# Substitutions at a nanobody's interface with a DUF2007 domain

The surface this nanobody covers consists of a β-strand, the loop that follows it and a neighbouring helical face. It belongs to a DUF2007 domain-containing protein from Bacteroidota.

Target sequence: MSNWNSVFKTSIQHQAEIVKDVLLDNNIEAVLLNQKDSSYHFGSMEVKVEQSNVIKALKIIGDLDFS

Starting nanobody: EVQLVESGGGLVQPGGSLRLSCAASGFTFSDYFMSWVRQAPGKGLEWIGTIYGEGITFYNPSLKSLVTISRDNSKNTLYLQMNSLRAEDTATYYCAADKVLVAFSQVGLLEYWGQGTTVTVSS

Predicted complex (target, then binder):
Amino acid sequence: MSNWNSVFKTSIQHQAEIVKDVLLDNNIEAVLLNQKDSSYHFGSMEVKVEQSNVIKALKIIGDLDFS
Amino acid sequence: EVQLVESGGGLVQPGGSLRLSCAASGFTFSDYFMSWVRQAPGKGLEWIGTIYGEGITFYNPSLKSLVTISRDNSKNTLYLQMNSLRAEDTATYYCAADKVLVAFSQVGLLEYWGQGTTVTVSS
């Protein structure tokens, strides 16, 4: 397992899924980690990429509009 | 112990400019995403912008023409330059930090927060 770094954190699953899909569309392997506690519905979703892709991923994510 | 301390707030006239500072300690400043967030009286949190590394900067599109975020890693200090201030910019301005880029609509997830500094824009 390579060094995987979180590049995006949100409490909204749809946002995390969009980020993962956009990164994959740009040939950046990405995984979604759900850290929400289902009993209390707290916590966050994280999207992780390999360290070599962190800067590229951040630039892609920064162009997205979620509001 | 992580500390973020904002300063530079105060009373300013409409059309004026103000520079806020945030002094950081207790973590490796250069490894963190640093954000400015504001809250107008009676309103929710509004993300202003985030800076990472030596100059990767993300701005709220509504504020992009009015603000500039910078950091000085040798002084562990984050800056917010605000220009052409309006009454609607009256708010408490917070410095915040996270190891991860937090969704801009979800700033409540940011890990570390300062106490805030108050800016009042009034004639």

Residues are numbered sequentially along each chain, without an antibody numbering scheme. At the start, the nanobody's CDR3 runs along target residues S6 to I12 and reaches Q15, while CDR1 and CDR2 meet the target helix around L58. All structures and binding outcomes here are computed predictions, not measurements. Each variant is compared with the parent sequence, meaning the best design up to that point.

## Variant 1: L109Q

The L109Q variant is predicted to leave the nanobody less able to bind the target. In the parent sequence, L109 of CDR3 rests against target K9, T10 and S11, whereas the glutamine variant has no reliable bound arrangement. A polar amide probably makes a poor cover for the nonpolar parts of those residues. Leucine stays.

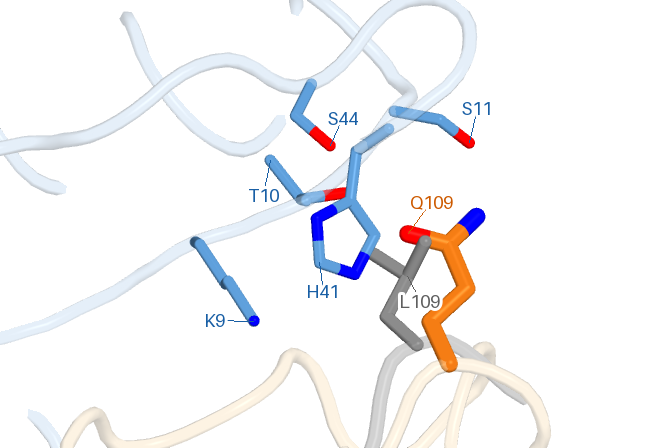
L109Q near target K9, T10 and S11, with the old side chain in gray, the new one in orange and target residues in blue. Here and below, any dashes link polar atoms that lie close in one sampled model; the text goes by what most predictions agree on, which may be fewer bonds.

## Variant 2: F33S

According to the structural model, F33S decreases binding to the target. The CDR1 phenylalanine lies against target L58, and with serine the complex cannot be placed with confidence. Serine is likely too small and polar to cover that leucine, so F33 is kept.

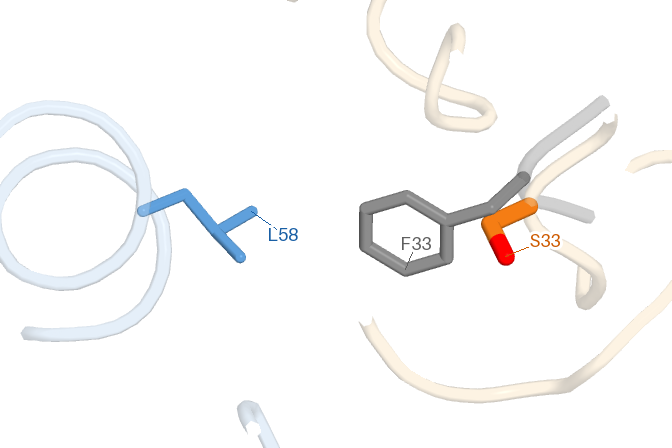
F33S beside target L58.

## Variant 3: Q106D/G108E

Relative to the parent sequence, Q106D/G108E makes the predicted interaction stronger. In CDR3, Q106 hydrogen-bonds to the backbone and side chain of target S11 and touches target I12. The shorter aspartate keeps the hydrogen bonds and gives up I12. Neither glycine nor glutamate at binder position 108 has a steady target contact.

A carboxylate may accept those hydrogen bonds better, but the contacts do not settle the cause, and neither substitution can be credited alone. Both enter the parent sequence.

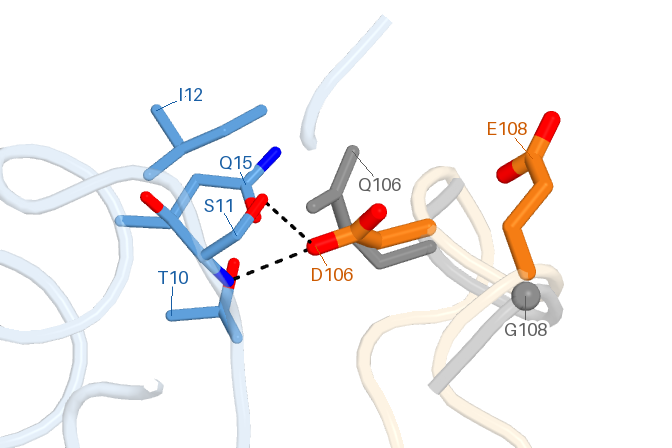
Q106D/G108E with target T10, S11, I12 and Q15.

## Variant 4: L101F

The L101F variant is expected to be a weaker binder than the parent sequence. L101 in CDR3 links two parts of the site, with its backbone bonding to that of target K9 and its side chain meeting target L58. Phenylalanine keeps the bond but trades L58 for target F8 and I61, and binder V100 loses contact with target V7. The ring seems to shift the loop's fit, and leucine is retained.

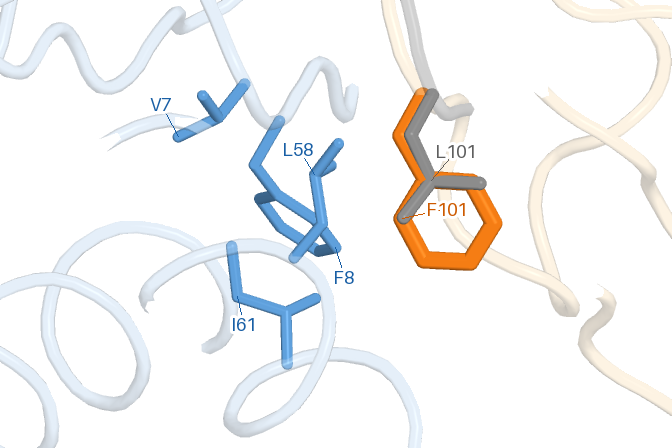
L101F among target V7, F8, L58 and I61.

## Variant 5: F58N

The F58N variant is predicted to leave the nanobody far less able to bind. The binder's F58, in CDR2, lies over target L58 and G62, and no dependable complex emerges with asparagine. Glycine leaves an open patch on a helix, which a flat ring can plausibly cover much better than a small amide. F58 stays.

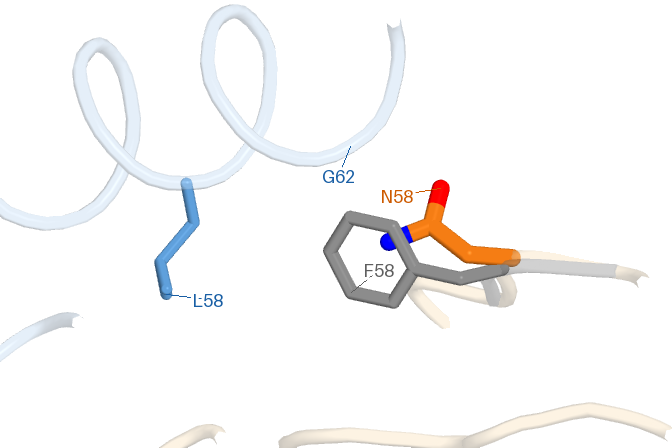
F58N laid onto the earlier design's pose, beside target L58 and G62.

## Variant 6: D106Y

In the model, D106Y greatly decreases binding. Aspartate hydrogen-bonds to target S11, while tyrosine leaves the nanobody's placement uncertain. The bulky ring probably cannot bring a polar group to the same spot on the target loop. The parent sequence keeps D106.

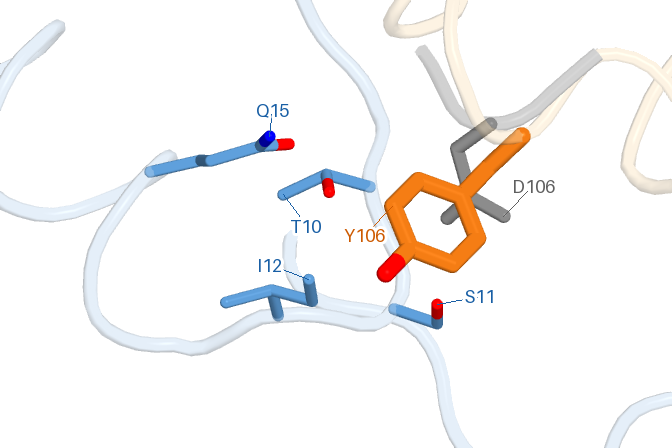
D106Y near target T10, S11, I12 and Q15.

## Variant 7: F58R

Compared with the parent sequence, F58R makes the computed interaction much weaker. It removes the ring that covers target L58 and G62, and no convincing bound structure results. Arginine is large yet fares badly, as asparagine does, which suggests that this patch needs a nonpolar partner. Phenylalanine is kept again.

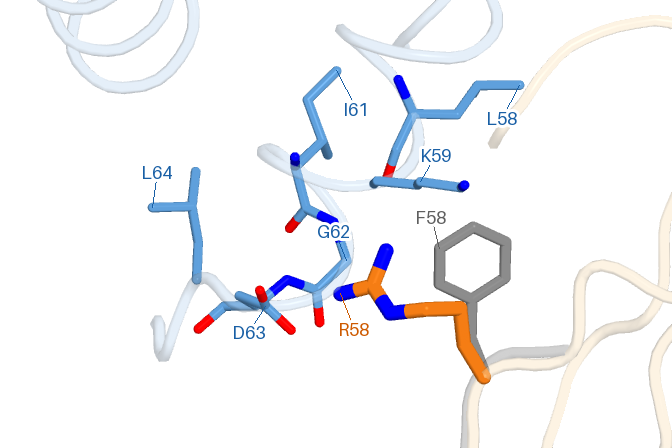
F58R laid onto the earlier design's pose, with target L58, K59, G62 and their neighbours.

## Variant 8: F104Q

The F104Q variant is modelled as a weaker binder than the parent sequence. F104 in CDR3 has no steady target contact. Glutamine only grazes target F66, while binder D106 gains a close contact with target S11. These changes do not explain the decline, and the substitution is dropped.

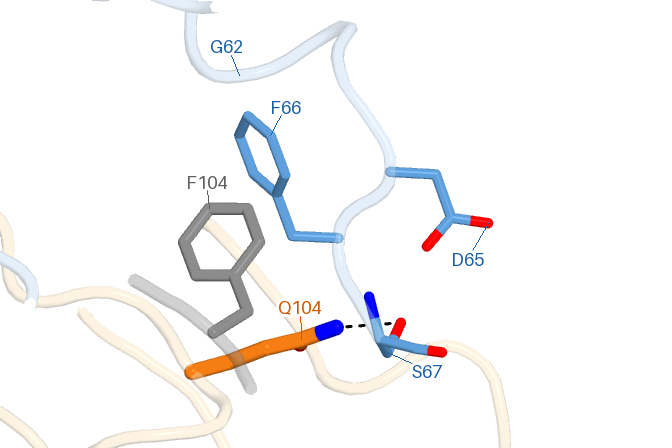
F104Q near target G62, D65, F66 and S67.

## Variant 9: L101W/A103N

The L101W/A103N variant is expected to leave the nanobody much less able to bind. Both parent residues in CDR3 form backbone hydrogen bonds with target K9, with L101 against target L58 and A103 against target F8. The variant has no trustworthy placement. Larger side chains may crowd the backbone pairing, although the effects of the two cannot be separated. Neither is adopted.

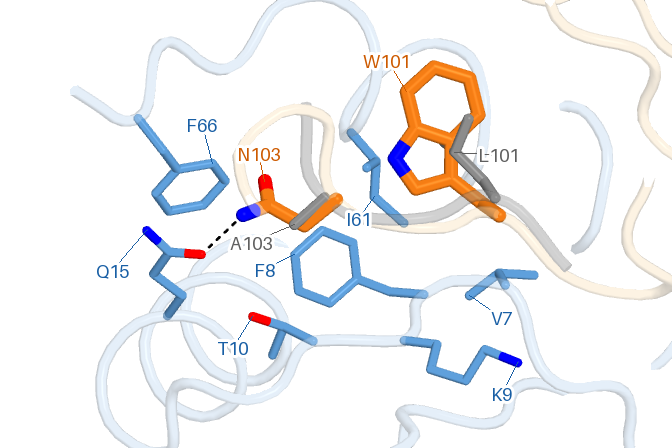
L101W/A103N with target V7 to T10, Q15, I61 and F66.

## Variant 10: F104T

According to the structural model, F104T decreases binding. Threonine just brushes target F66, where phenylalanine has no lasting contact. As with glutamine, a polar side chain appears to offer little here, though the contacts give no clear reason for a loss. The parent sequence is unchanged.

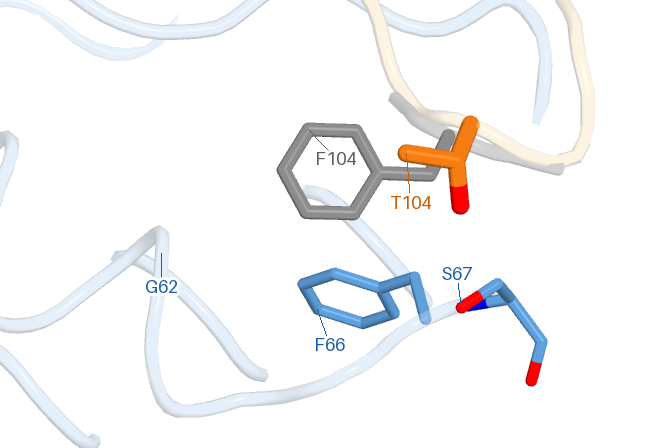
F104T near target G62, F66 and S67.

## Variant 11: F104P

Relative to the parent sequence, F104P strengthens the predicted interaction. Proline settles against target F66, which phenylalanine does not steadily engage and which glutamine and threonine only skim. Proline rings often sit well on aromatic faces, and the restricted backbone may also hold CDR3 in a suitable shape. P104 is carried forward.

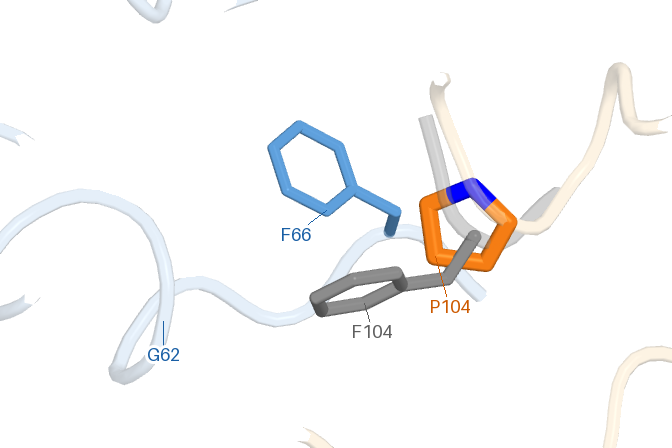
F104P beside target G62 and F66.

## Variant 12: D98K

The D98K variant is predicted to be a far weaker binder than the parent sequence. D98, at the start of CDR3, forms a salt bridge with target K9, and with lysine the model finds no reliable complex. Reversing the charge likely turns attraction into repulsion. D98 remains.

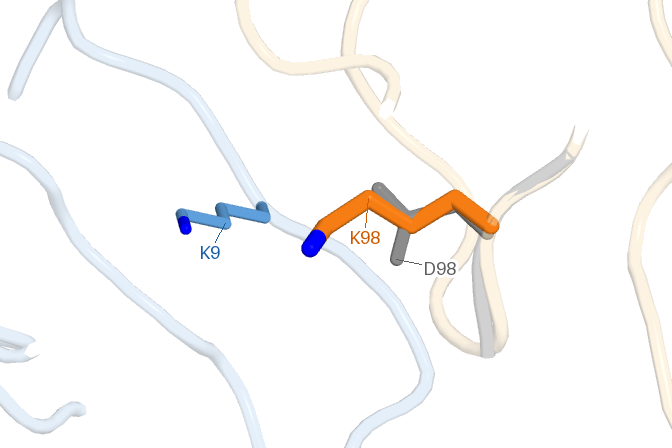
D98K beside target K9.

## Variant 13: D98N

The D98N variant is expected to leave the nanobody less able to bind. Asparagine resembles aspartate in shape but is neutral, and it loses the salt bridge without finding another steady contact. Binder V100 also loses target K9, and binder L109 loses target T10 and S11, although binder D106 gains contacts with those last two residues.

Neutralizing position 98 costs less than reversing its charge, which points to a preference for a negative residue. Aspartate is retained.

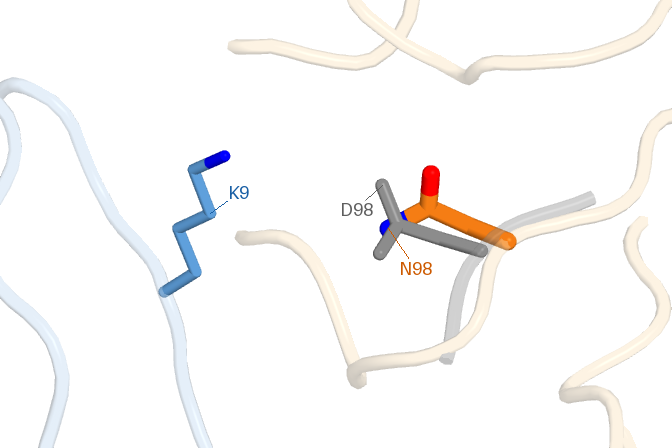
D98N beside target K9.

## Variant 14: V100T

In the model, V100T increases binding. Valine in CDR3 lies against target S6, F8 and K9. Threonine still rests on S6 and K9, and adds hydrogen bonds to the target backbone at S6, V7 and F8 and to the S6 side chain. In CDR2, Y52 also gains contact with target I55.

Exchanging a methyl for a hydroxyl probably satisfies exposed polar groups on the strand with little change in shape. T100 joins the parent sequence.

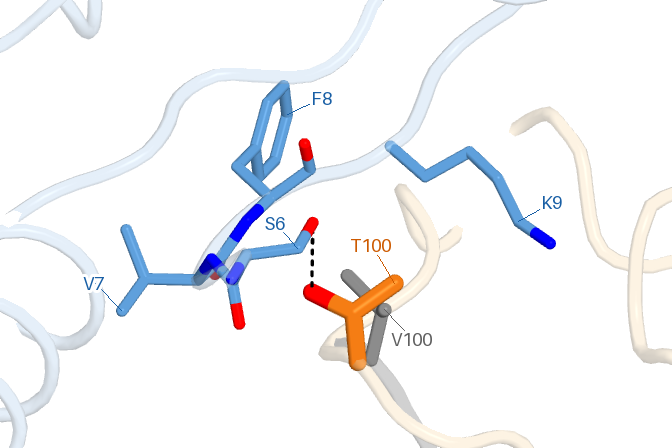
V100T along target S6, V7, F8 and K9.

## Variant 15: L101P

Against the parent sequence, L101P makes the computed interaction far weaker. Proline keeps the backbone bond to target K9 and the contact with target L58, and adds target V7. Binder T100 gains contact with target F8 but loses its hydrogen bonds to target S6, and binder Y52 loses target I55. Proline's constrained backbone may distort this strand-pairing segment, so L101 stays.

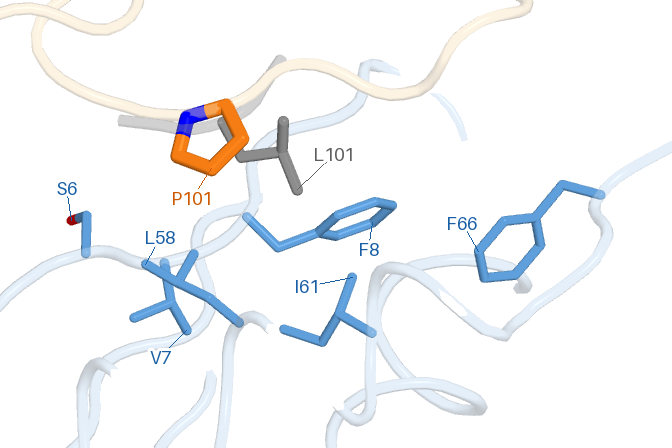
L101P among target S6, V7, F8, L58, I61 and F66.

## Variant 16: S105V

The S105V variant is modelled as a weaker binder than the parent sequence. S105 in CDR3 hydrogen-bonds to target Q15. Valine has no hydroxyl and makes only glancing contact with target I12, Q15 and F66, apparently too little to replace that bond. Serine is kept.

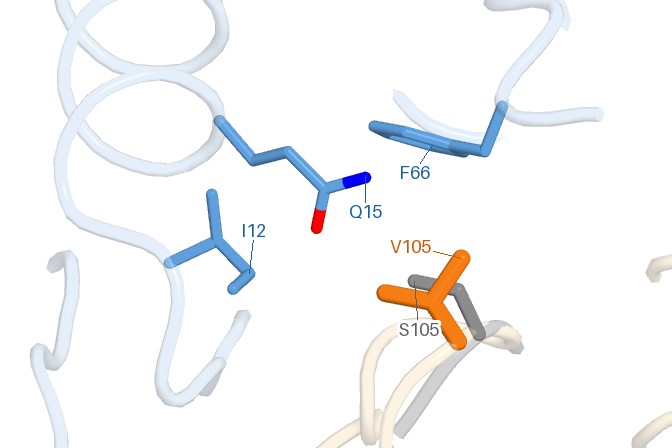
S105V near target I12, Q15 and F66.

## Variant 17: D106A

The D106A variant is predicted to leave the nanobody less able to bind. Aspartate sits against target S11 and bonds to its backbone and side chain, whereas alanine scarcely reaches target T10 and S11. The missing hydrogen bonds likely account for the loss, and added bulk may explain why tyrosine costs more. D106 is retained.

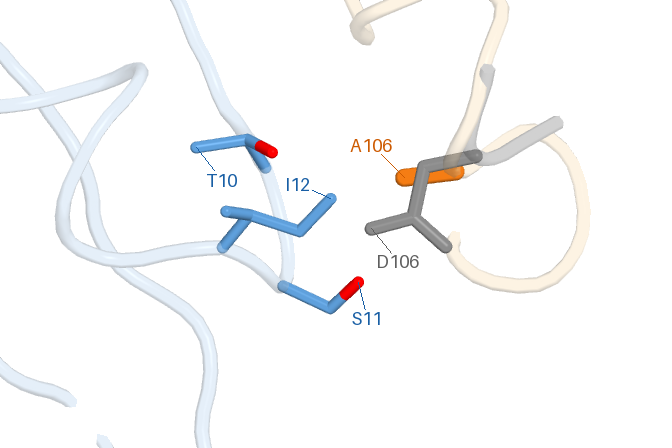
D106A near target T10, S11 and I12.

## The resulting design

The best design overall carries V100T/F104P/Q106D/G108E, all in CDR3. It is predicted to bind far better than the starting nanobody, and its interface is modelled with confidence.

Final sequence: EVQLVESGGGLVQPGGSLRLSCAASGFTFSDYFMSWVRQAPGKGLEWIGTIYGEGITFYNPSLKSLVTISRDNSKNTLYLQMNSLRAEDTATYYCAADKTLVAPSDVELLEYWGQGTTVTVSS

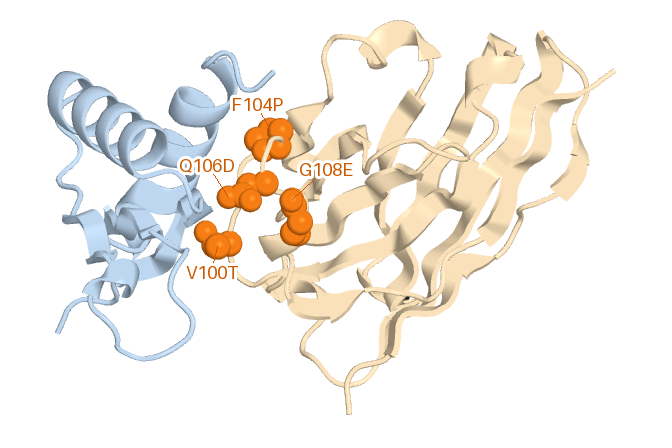
The whole final complex, with the target in pale blue, the binder in pale orange and the side chains that differ from the start as orange spheres.

## What this target wants from a binder

The predictions favor a CDR3 that pairs with the target strand through the backbones of L101 and A103, with compact polar side chains nearby. These are threonine at 100 for the strand's backbone, a negative charge at 98 for target K9, serine at 105 for target Q15, and a hydrogen-bond acceptor at 106 for target S11. Aspartate fills that last role, though its gain over glutamine is seen only together with G108E.

They also favor nonpolar cover, with binder F33, Y52, F58 and L101 around target L58, binder P104 against target F66, and binder L109 over target K9 to S11. They argue against polar replacements at binder positions 33, 58, 104 and 109, an aromatic ring or proline at 101, loss of the short hydrogen-bonding side chains at 105 and 106, and a neutral or, especially, positive residue at 98.